Side-chain replacements in a minibinder against an enterococcal ArsC/Spx/MgsR family protein

The target is an ArsC/Spx/MgsR family protein from an unclassified Enterococcus.

Target sequence: MLTVYSSQNCTSSIKTKRWLEKNNVDFIEKSIAPQSMKSKDIKLLLRMIEDGPSELLNIYYKNIYCEFINHLNINELKFFLNDKPYVIQTPILVDEFRIVTGYNEFELLRFLPKRIERFDLASI

Starting binder sequence: MTKKERQLKIARDALKDEKELLKRLYKNYDDEDEELNMLIYLSERFKKYAKRLIREIKKEIKEEAENN

The predicted pose of the binder on its target:
Amino acid sequence: MLTVYSSQNCTSSIKTKRWLEKNNVDFIEKSIAPQSMKSKDIKLLLRMIEDGPSELLNIYYKNIYCEFINHLNINELKFFLNDKPYVIQTPILVDEFRIVTGYNEFELLRFLPKRIERFDLASI
Amino acid sequence: MTKKERQLKIARDALKDEKELLKRLYKNYDDEDEELNMLIYLSERFKKYAKRLIREIKKEIKEEAENN
């Protein structure tokens, strides 16, 4: 099941949700706001990223926080992101197979359901 | 404004905000509040880190100006 982490007044989050709705992609929405992230959210995101928590940072804050955030343990990271949710690049799209941050139409195609190949019932 | 000058401004603003946060956290200090103590600990670590980062960025800006 696709989960979309979004923030208020984020143009990329709005565009992403509109795209998903237009393409009939089901998703669960979770807000990124002060104190909104639970330990299970942090664990899920860390499992899906490759190069550490700095992948979650938006470009404005990445160079400032990268070294600091990449050396936090899971509990410390939870406190940091809940205190500073504005540093996070939204939206974050995550399912069982992949994570995508920001609005990216090419990456969004990966969330479309595969076409079910029709049985050859017409041949019957 | 150069990329390093923008980074310096962002780092200074982040340090200022953290100092203001620490002031509020210490005003409500309770050594039995484990969540408050964790937040203070992280904020003190970040303050120290931000001060170091600011010094490094300033040094880099000065060195670039001297080489040009």
């Amino acid at each position: 099941m696709l989960t979309v982490y979004s923030s208020q007044n984020c143009t990329s989050s709005i565009k992403t949700k509109r795209w998903l709705e237009k393409n009939n992609v089901d998703f669960i929405e979770k807000s990124i706001a002060p104190q909104s992230m639970k330990s299970k959210d942090i664990k899920l995101l860390l499992r899906m990223i490759e190069d550490g928590p700095s992948e979650l940072l938006n470009i404005y804050y990445k160079n400032i926080y990268c070294e600091f955030i990449n050396h936090l343990n899971i509990n410390e990271l939870k406190f940091f992101l809940n205190d500073k949710p504005y540093v996070i690049q939204t939206p974050i799209l995550v399912d069982e197979f992949r994570i995508v941050t920001g609005y990216n139409e090419f990456e969004l195609l990966r969330f479309l359901p595969k076409r079910i190949e029709r049985f050859d019932l017409a041949s019957i | 404004m150069t990329k390093k000058e923008r980074q310096l401004k962002i780092a200074r603003d982040a340090l200022k905000d953290e100092k203001e946060l620490l002031k509020r956290l210490y005003k409500n200090y309770d050594d039995e509040d484990e969540e408050l103590n964790m937040l203070i600990y992280l904020s003190e670590r970040f303050k120290k880190y931000a001060k170091r980062l600011i010094r490094e960025i300033k040094k880099e800006i000065k060195e670039e100006a001297e080489n040009n």

Every structure and every effect on binding described here is predicted by computation rather than measured.

1. The first round, Asp31Glu, is computed to be neutral. Position 31 lies in a loop of the binder, where neither acid makes lasting contact with the target, so an extra methylene group has little to act on. The starting design remains the baseline, the best design so far and the one on which the next replacement is made.

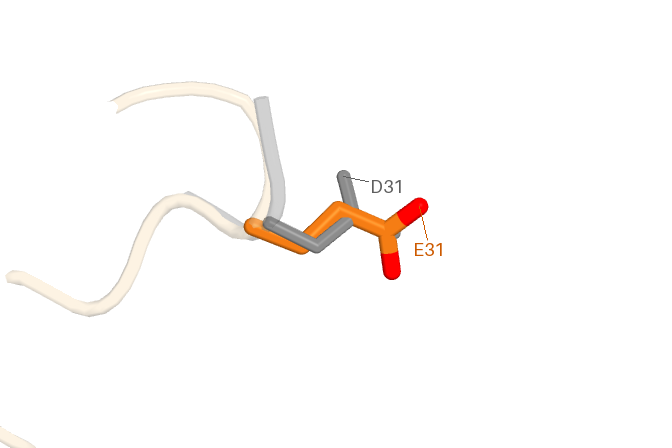
Asp31Glu, with the old side chain in gray and the new one in orange; target residues, blue when shown, are too distant to appear. Each close-up shows one of several predicted models, with close polar atoms joined by dashes; the text counts only contacts that most of the models share.

2. Arg6Gln is predicted to leave binding about the same. Neither side chain, on the binder's first helix, engages the target consistently in this comparison. The nearby binder residue Ile10 loses its contact with target Tyr61 at no evident cost, and the baseline keeps Arg6.

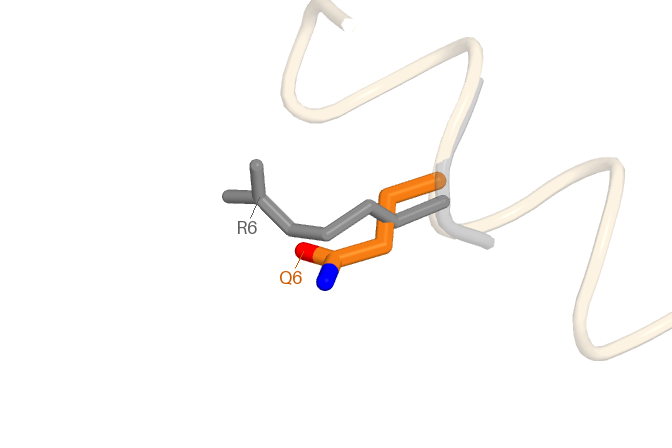
Arg6Gln, with no target residue near enough to be drawn.

3. Tyr49Phe is expected to hurt. From the binder's second helix, the tyrosine forms a hydrogen bond to the backbone of target Ile64 and rests against target Glu67 and Phe68. Phenylalanine lies against Ile64 and Phe68 but lacks the hydroxyl needed for that bond, and the salt bridge from binder Arg52 to target Glu67 also disappears. New contacts from binder Leu42 to target Phe68 and Phe80 apparently do not make up for the polar losses, and Tyr49 stays.

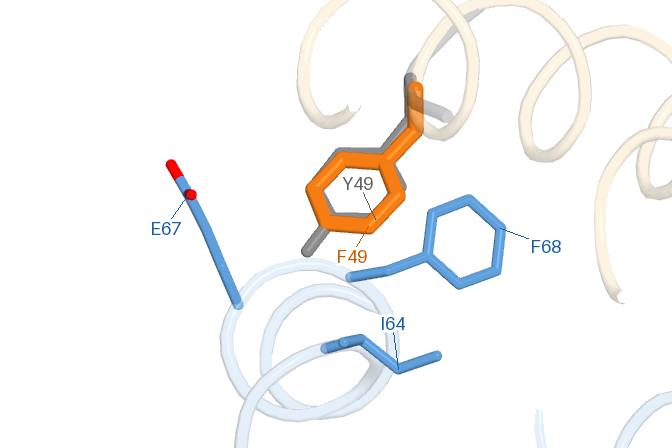
Tyr49Phe beside target Ile64, Glu67 and Phe68.

4. Asn28Gly makes no appreciable difference to predicted binding. Glycine generally destabilizes helices, but this position on the binder's first helix has no persistent partner on the target before or after the change. The replacement is not carried forward.

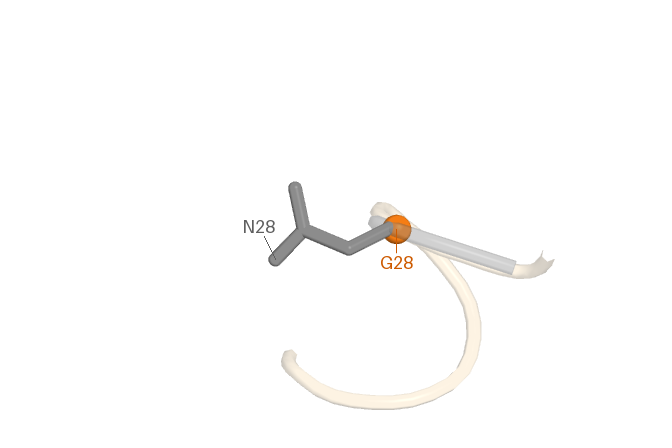
Asn28Gly, with no target residue in range.

5. Leu42Glu is computed to be strongly unfavorable. The leucine, on the binder's second helix, lies against target Glu76. With glutamate there, the binder adopts a different pose, in which the new side chain forms a salt bridge with target Arg118. A plausible reading is that a negative charge next to Glu76 is incompatible with the original arrangement. The baseline retains Leu42.

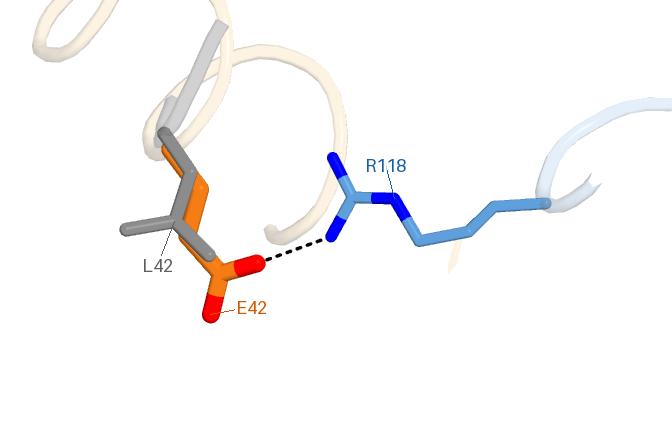
Leu42Glu with target Arg118, the old binder being superimposed on the new pose.

6. Gln7Asp is predicted to boost binding. On the binder's first helix, glutamine only grazes target Asn63 and Ile64, whereas aspartate forms a hydrogen bond with Asn63 and settles against Ile64. The shorter side chain seems to place a good hydrogen-bond acceptor at a suitable distance from the target's amide. The design with Asp7 becomes the baseline.

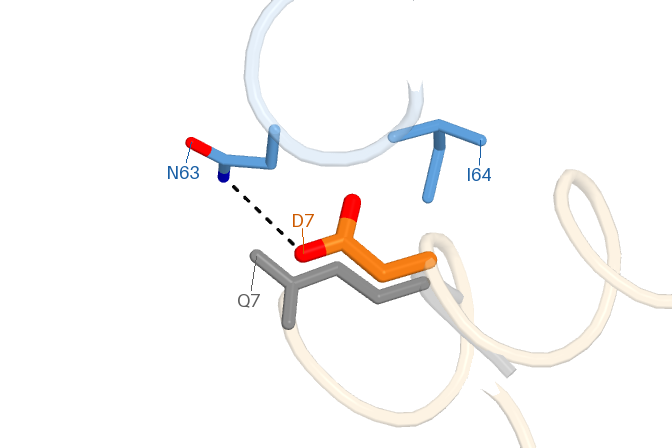
Gln7Asp beside target Asn63 and Ile64.

7. At the same position, Asp7Lys is predicted to diminish binding. Lysine leans on target Asn63 and Ile64 but does not reproduce the hydrogen bond, and binder Ala11 loses contact with Ile64. Its long side chain ends in a donor rather than an acceptor, which may suit this site less well. Asp7 is kept.

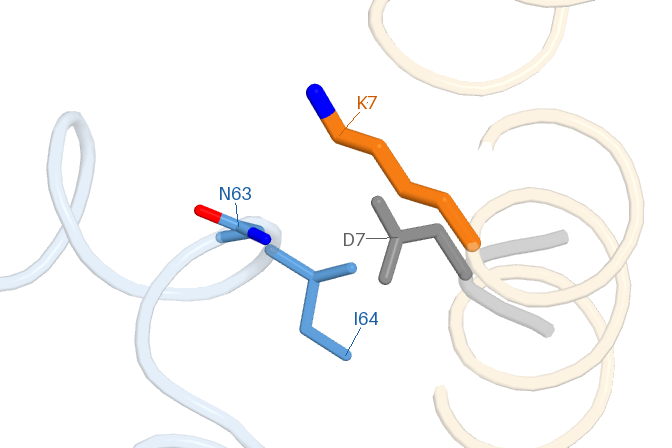
Asp7Lys with target Asn63 and Ile64.

8. The replacement Glu35Leu is computed to be unfavorable. Both residues, on the binder's second helix, contact target Phe79, and leucine might seem the more natural partner for an aromatic ring. The neighbors shift, however: binder Leu39 trades target Phe79 for Asp83, and binder Met38 parts from target Glu76. Disturbed local packing may account for the result, and the baseline keeps Glu35.

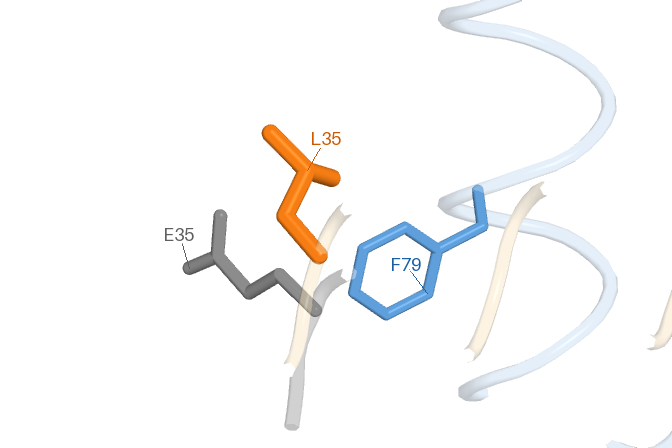
Glu35Leu next to target Phe79.

9. Asp7Glu is expected to hurt. Glutamate preserves the charge, the hydrogen bond to target Asn63 and the contact with target Ile64, while binder Leu39 and Leu42 gain contacts with target Asp83 and Phe79, respectively. The contacts therefore do not explain the outcome, although a longer, more flexible side chain may cost more to hold in place. Aspartate remains in the baseline.

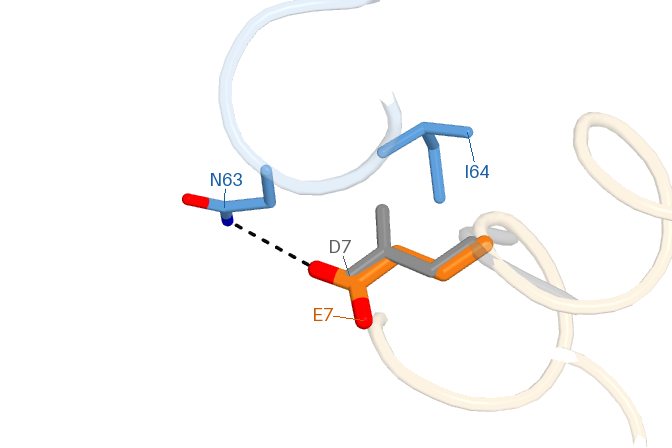
Asp7Glu alongside target Asn63 and Ile64.

10. Ala11Pro is predicted to diminish binding sharply. Proline touches target Ile64 as alanine does, but binder Asp7 loses its hold on target Asn63 and Ile64, and binder Ile10 separates from target Tyr61. Proline has no backbone amide hydrogen and probably distorts the first helix where it meets the target. A new contact between binder Leu39 and target Asp83 offers little in return, and Ala11 stays.

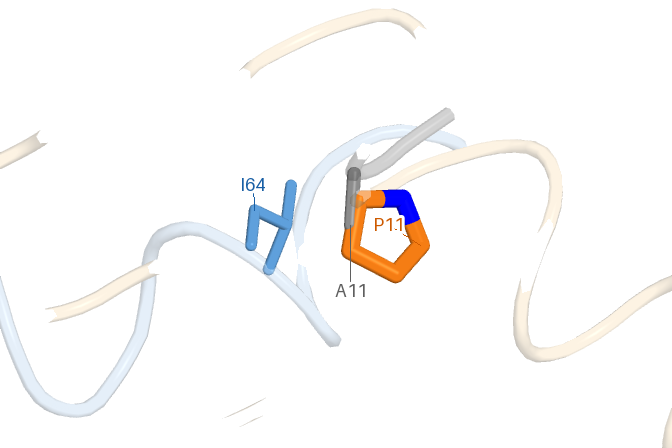
Ala11Pro next to target Ile64.

11. Tyr49His is expected neither to help nor to hurt. Histidine keeps the hydrogen bond to the backbone of target Ile64 and the contact with target Phe68, though not that with Glu67. Binder Ala11 loses touch with Ile64, and the salt bridge from binder Arg52 to Glu67 is lost. Since phenylalanine also loses that bridge in round 3 and fares worse, the backbone hydrogen bond looks like the more important interaction. The baseline continues with Tyr49.

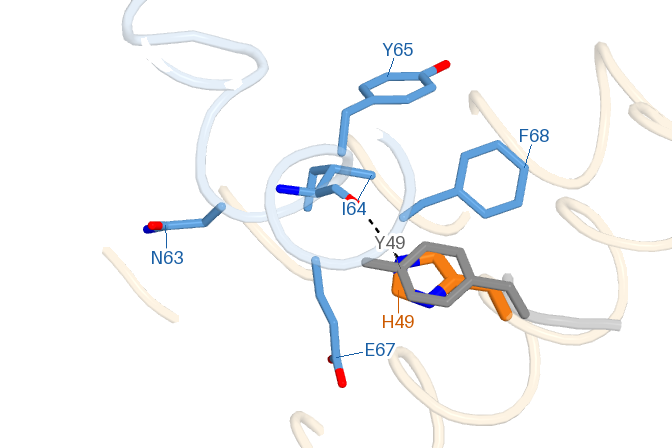
Tyr49His among target Asn63, Ile64, Tyr65, Glu67 and Phe68.

12. Asp7Ser is computed to be unfavorable. Serine only brushes target Asn63 and Ile64, without the hydrogen bond or close fit of aspartate. It is polar but probably too short to engage this surface, so Asp7 is retained.

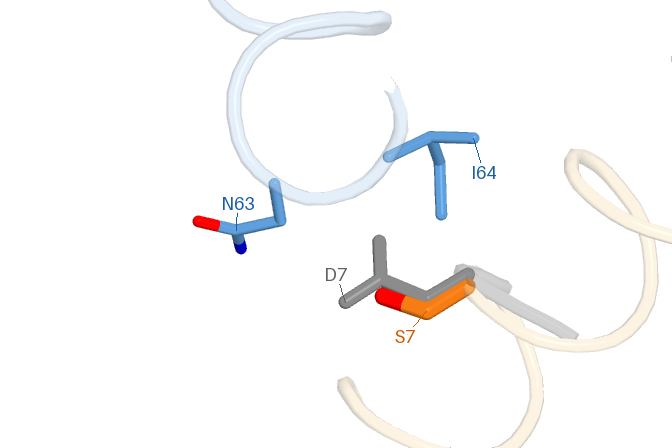
Asp7Ser with target Asn63 and Ile64.

13. With Ile10Thr, binding is predicted to diminish. The isoleucine projects from the binder's first helix into a hydrophobic patch formed by target Tyr60, Tyr61 and Ile64. Threonine still meets Tyr61 and Ile64 but no longer reaches Tyr60. Although similarly branched, it is smaller and more polar, and likely covers the patch less well. The replacement is dropped.

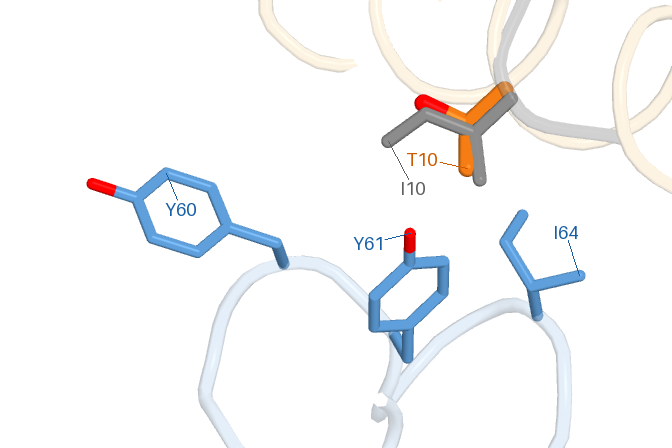
Ile10Thr beside target Tyr60, Tyr61 and Ile64.

14. Glu18Gln is expected to hurt considerably. This glutamate on the binder's first helix forms a salt bridge with target Lys84 while sitting near the like charge of target Asp83. Glutamine removes that repulsion but reduces the bridge to a hydrogen bond. Elsewhere, binder Asp7 loses its hydrogen bond to target Asn63, and binder Ala11 and Met38 part from target Ile64 and Glu76, respectively, although binder Leu42 and Phe46 gain contacts. The charge pair appears to outweigh the repulsion and may help position the binder as a whole. Glu18 stays.

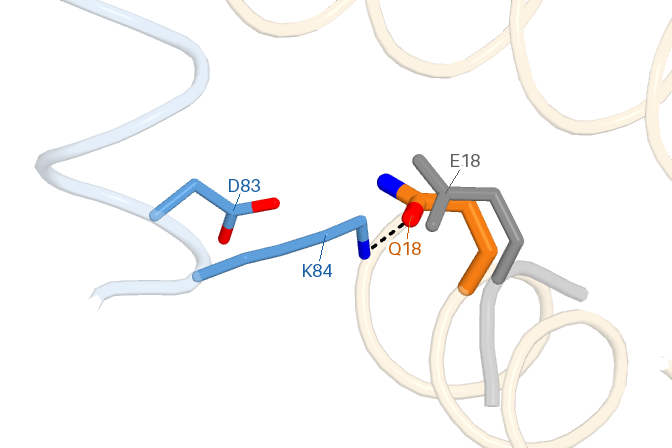
Glu18Gln with target Asp83 and Lys84.

15. Leu53Lys is computed to be favorable. The leucine, on the binder's second helix, rests on target Ile64, while lysine makes only glancing contact with target Asn63, Ile64 and Glu67. Along the same helix, binder Leu42 gains target Phe68 and binder Phe46 gains target Phe80 and Lys84, as binder Met38 leaves target Glu76. The benefit may come from this altered seating or from a positive charge near Glu67, though lysine forms no salt bridge in the model. Lys53 joins Asp7 in the baseline.

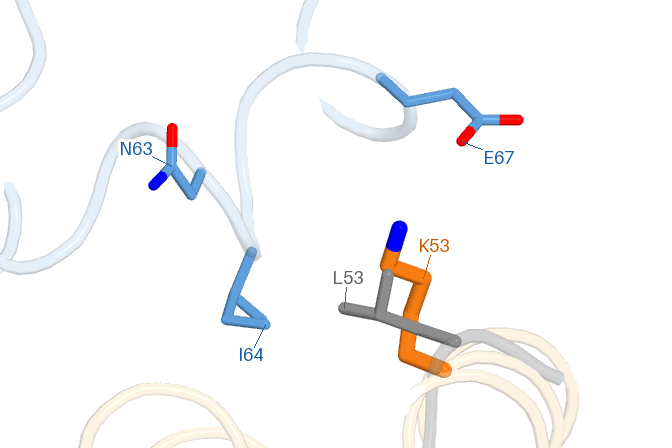
Leu53Lys near target Asn63, Ile64 and Glu67.

16. Predicted binding is essentially unchanged by Tyr29Phe. Neither ring, in a loop of the binder, stays in contact with the target, so removing the hydroxyl sacrifices no evident interaction across the interface. The baseline keeps Tyr29.

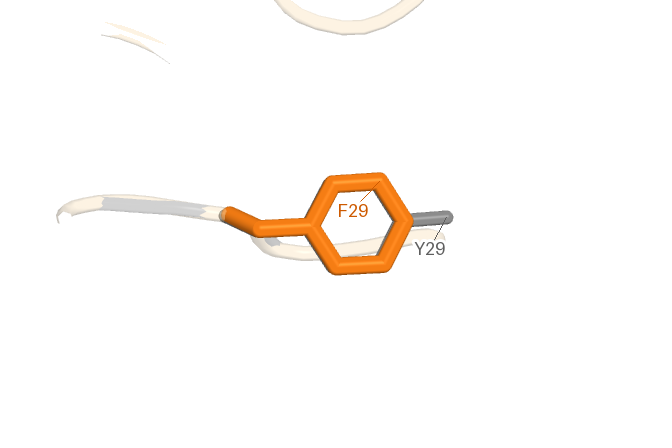
Tyr29Phe, with no target residue close enough to appear.

17. Phe46Ile is predicted to diminish binding. From the binder's second helix, the phenylalanine spans target Tyr65, Phe68, Phe80 and Lys84, of which isoleucine reaches only Phe68 and Phe80. Binder Ala11 also loses target Ile64, and binder Leu42 shifts from target Glu76 to Phe79 as binder Met38 regains Glu76. This largely aromatic site seems to call for the reach and flat face of a ring, beyond hydrophobicity alone. Phe46 is retained.

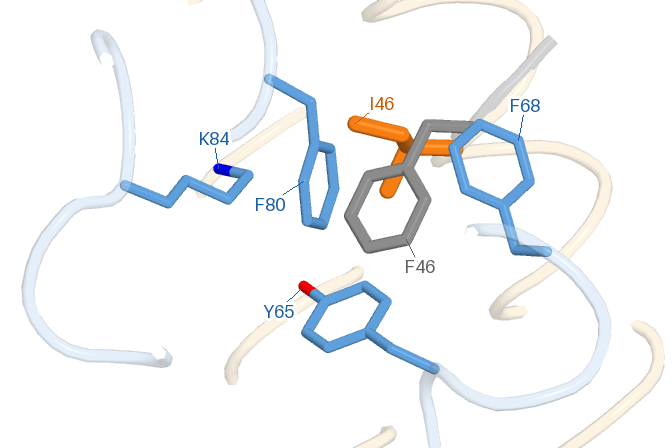
Phe46Ile among target Tyr65, Phe68, Phe80 and Lys84.

The best design overall carries Gln7Asp/Leu53Lys. It is computed to be far more favorable than the starting design, and its interface is predicted with confidence.

Final binder sequence: MTKKERDLKIARDALKDEKELLKRLYKNYDDEDEELNMLIYLSERFKKYAKRKIREIKKEIKEEAENN

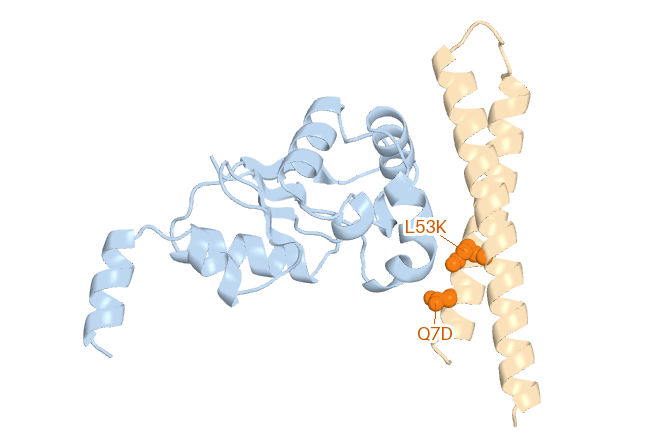
The final complex, with the target in pale blue, the binder in pale orange and the side chains changed by Gln7Asp/Leu53Lys as orange spheres.

The predictions favor a binder that covers the target's aromatic and aliphatic surface with two helices. On the first, a sizeable hydrophobic residue at position 10 covers target Tyr60, Tyr61 and Ile64, with binder Ala11 close against Ile64. On the second, an aromatic ring at position 46 spans target Tyr65, Phe68, Phe80 and Lys84, and a nonpolar residue at 42 meets target Phe68, Glu76 and Phe80. Binder Glu35, Met38 and Leu39 gather around target Phe79.

Among polar interactions, the predictions favor an acid at binder position 18 facing target Lys84, and a ring at 49, tyrosine or histidine, that can hydrogen-bond to the backbone of target Ile64. At position 7, aspartate is preferred to glutamine, lysine, glutamate and serine. Its hydrogen bond to target Asn63 is not a steady feature of the final model, so length and charge together may matter more than that bond. At 53, lysine is preferred to leucine. Binder Arg45 and Arg52 pair with target Glu76 and Glu67, respectively, though neither is tested directly and the latter bridge appears dispensable.

The changes most to be avoided, by these predictions, are an acid at binder position 42, a proline at 11 and loss of the charge at 18. Smaller side chains at 10 and 46, phenylalanine at 49 and leucine at 35 are also expected to hurt, while the replacements tried at 6, 28, 29 and 31 offer no predicted gain.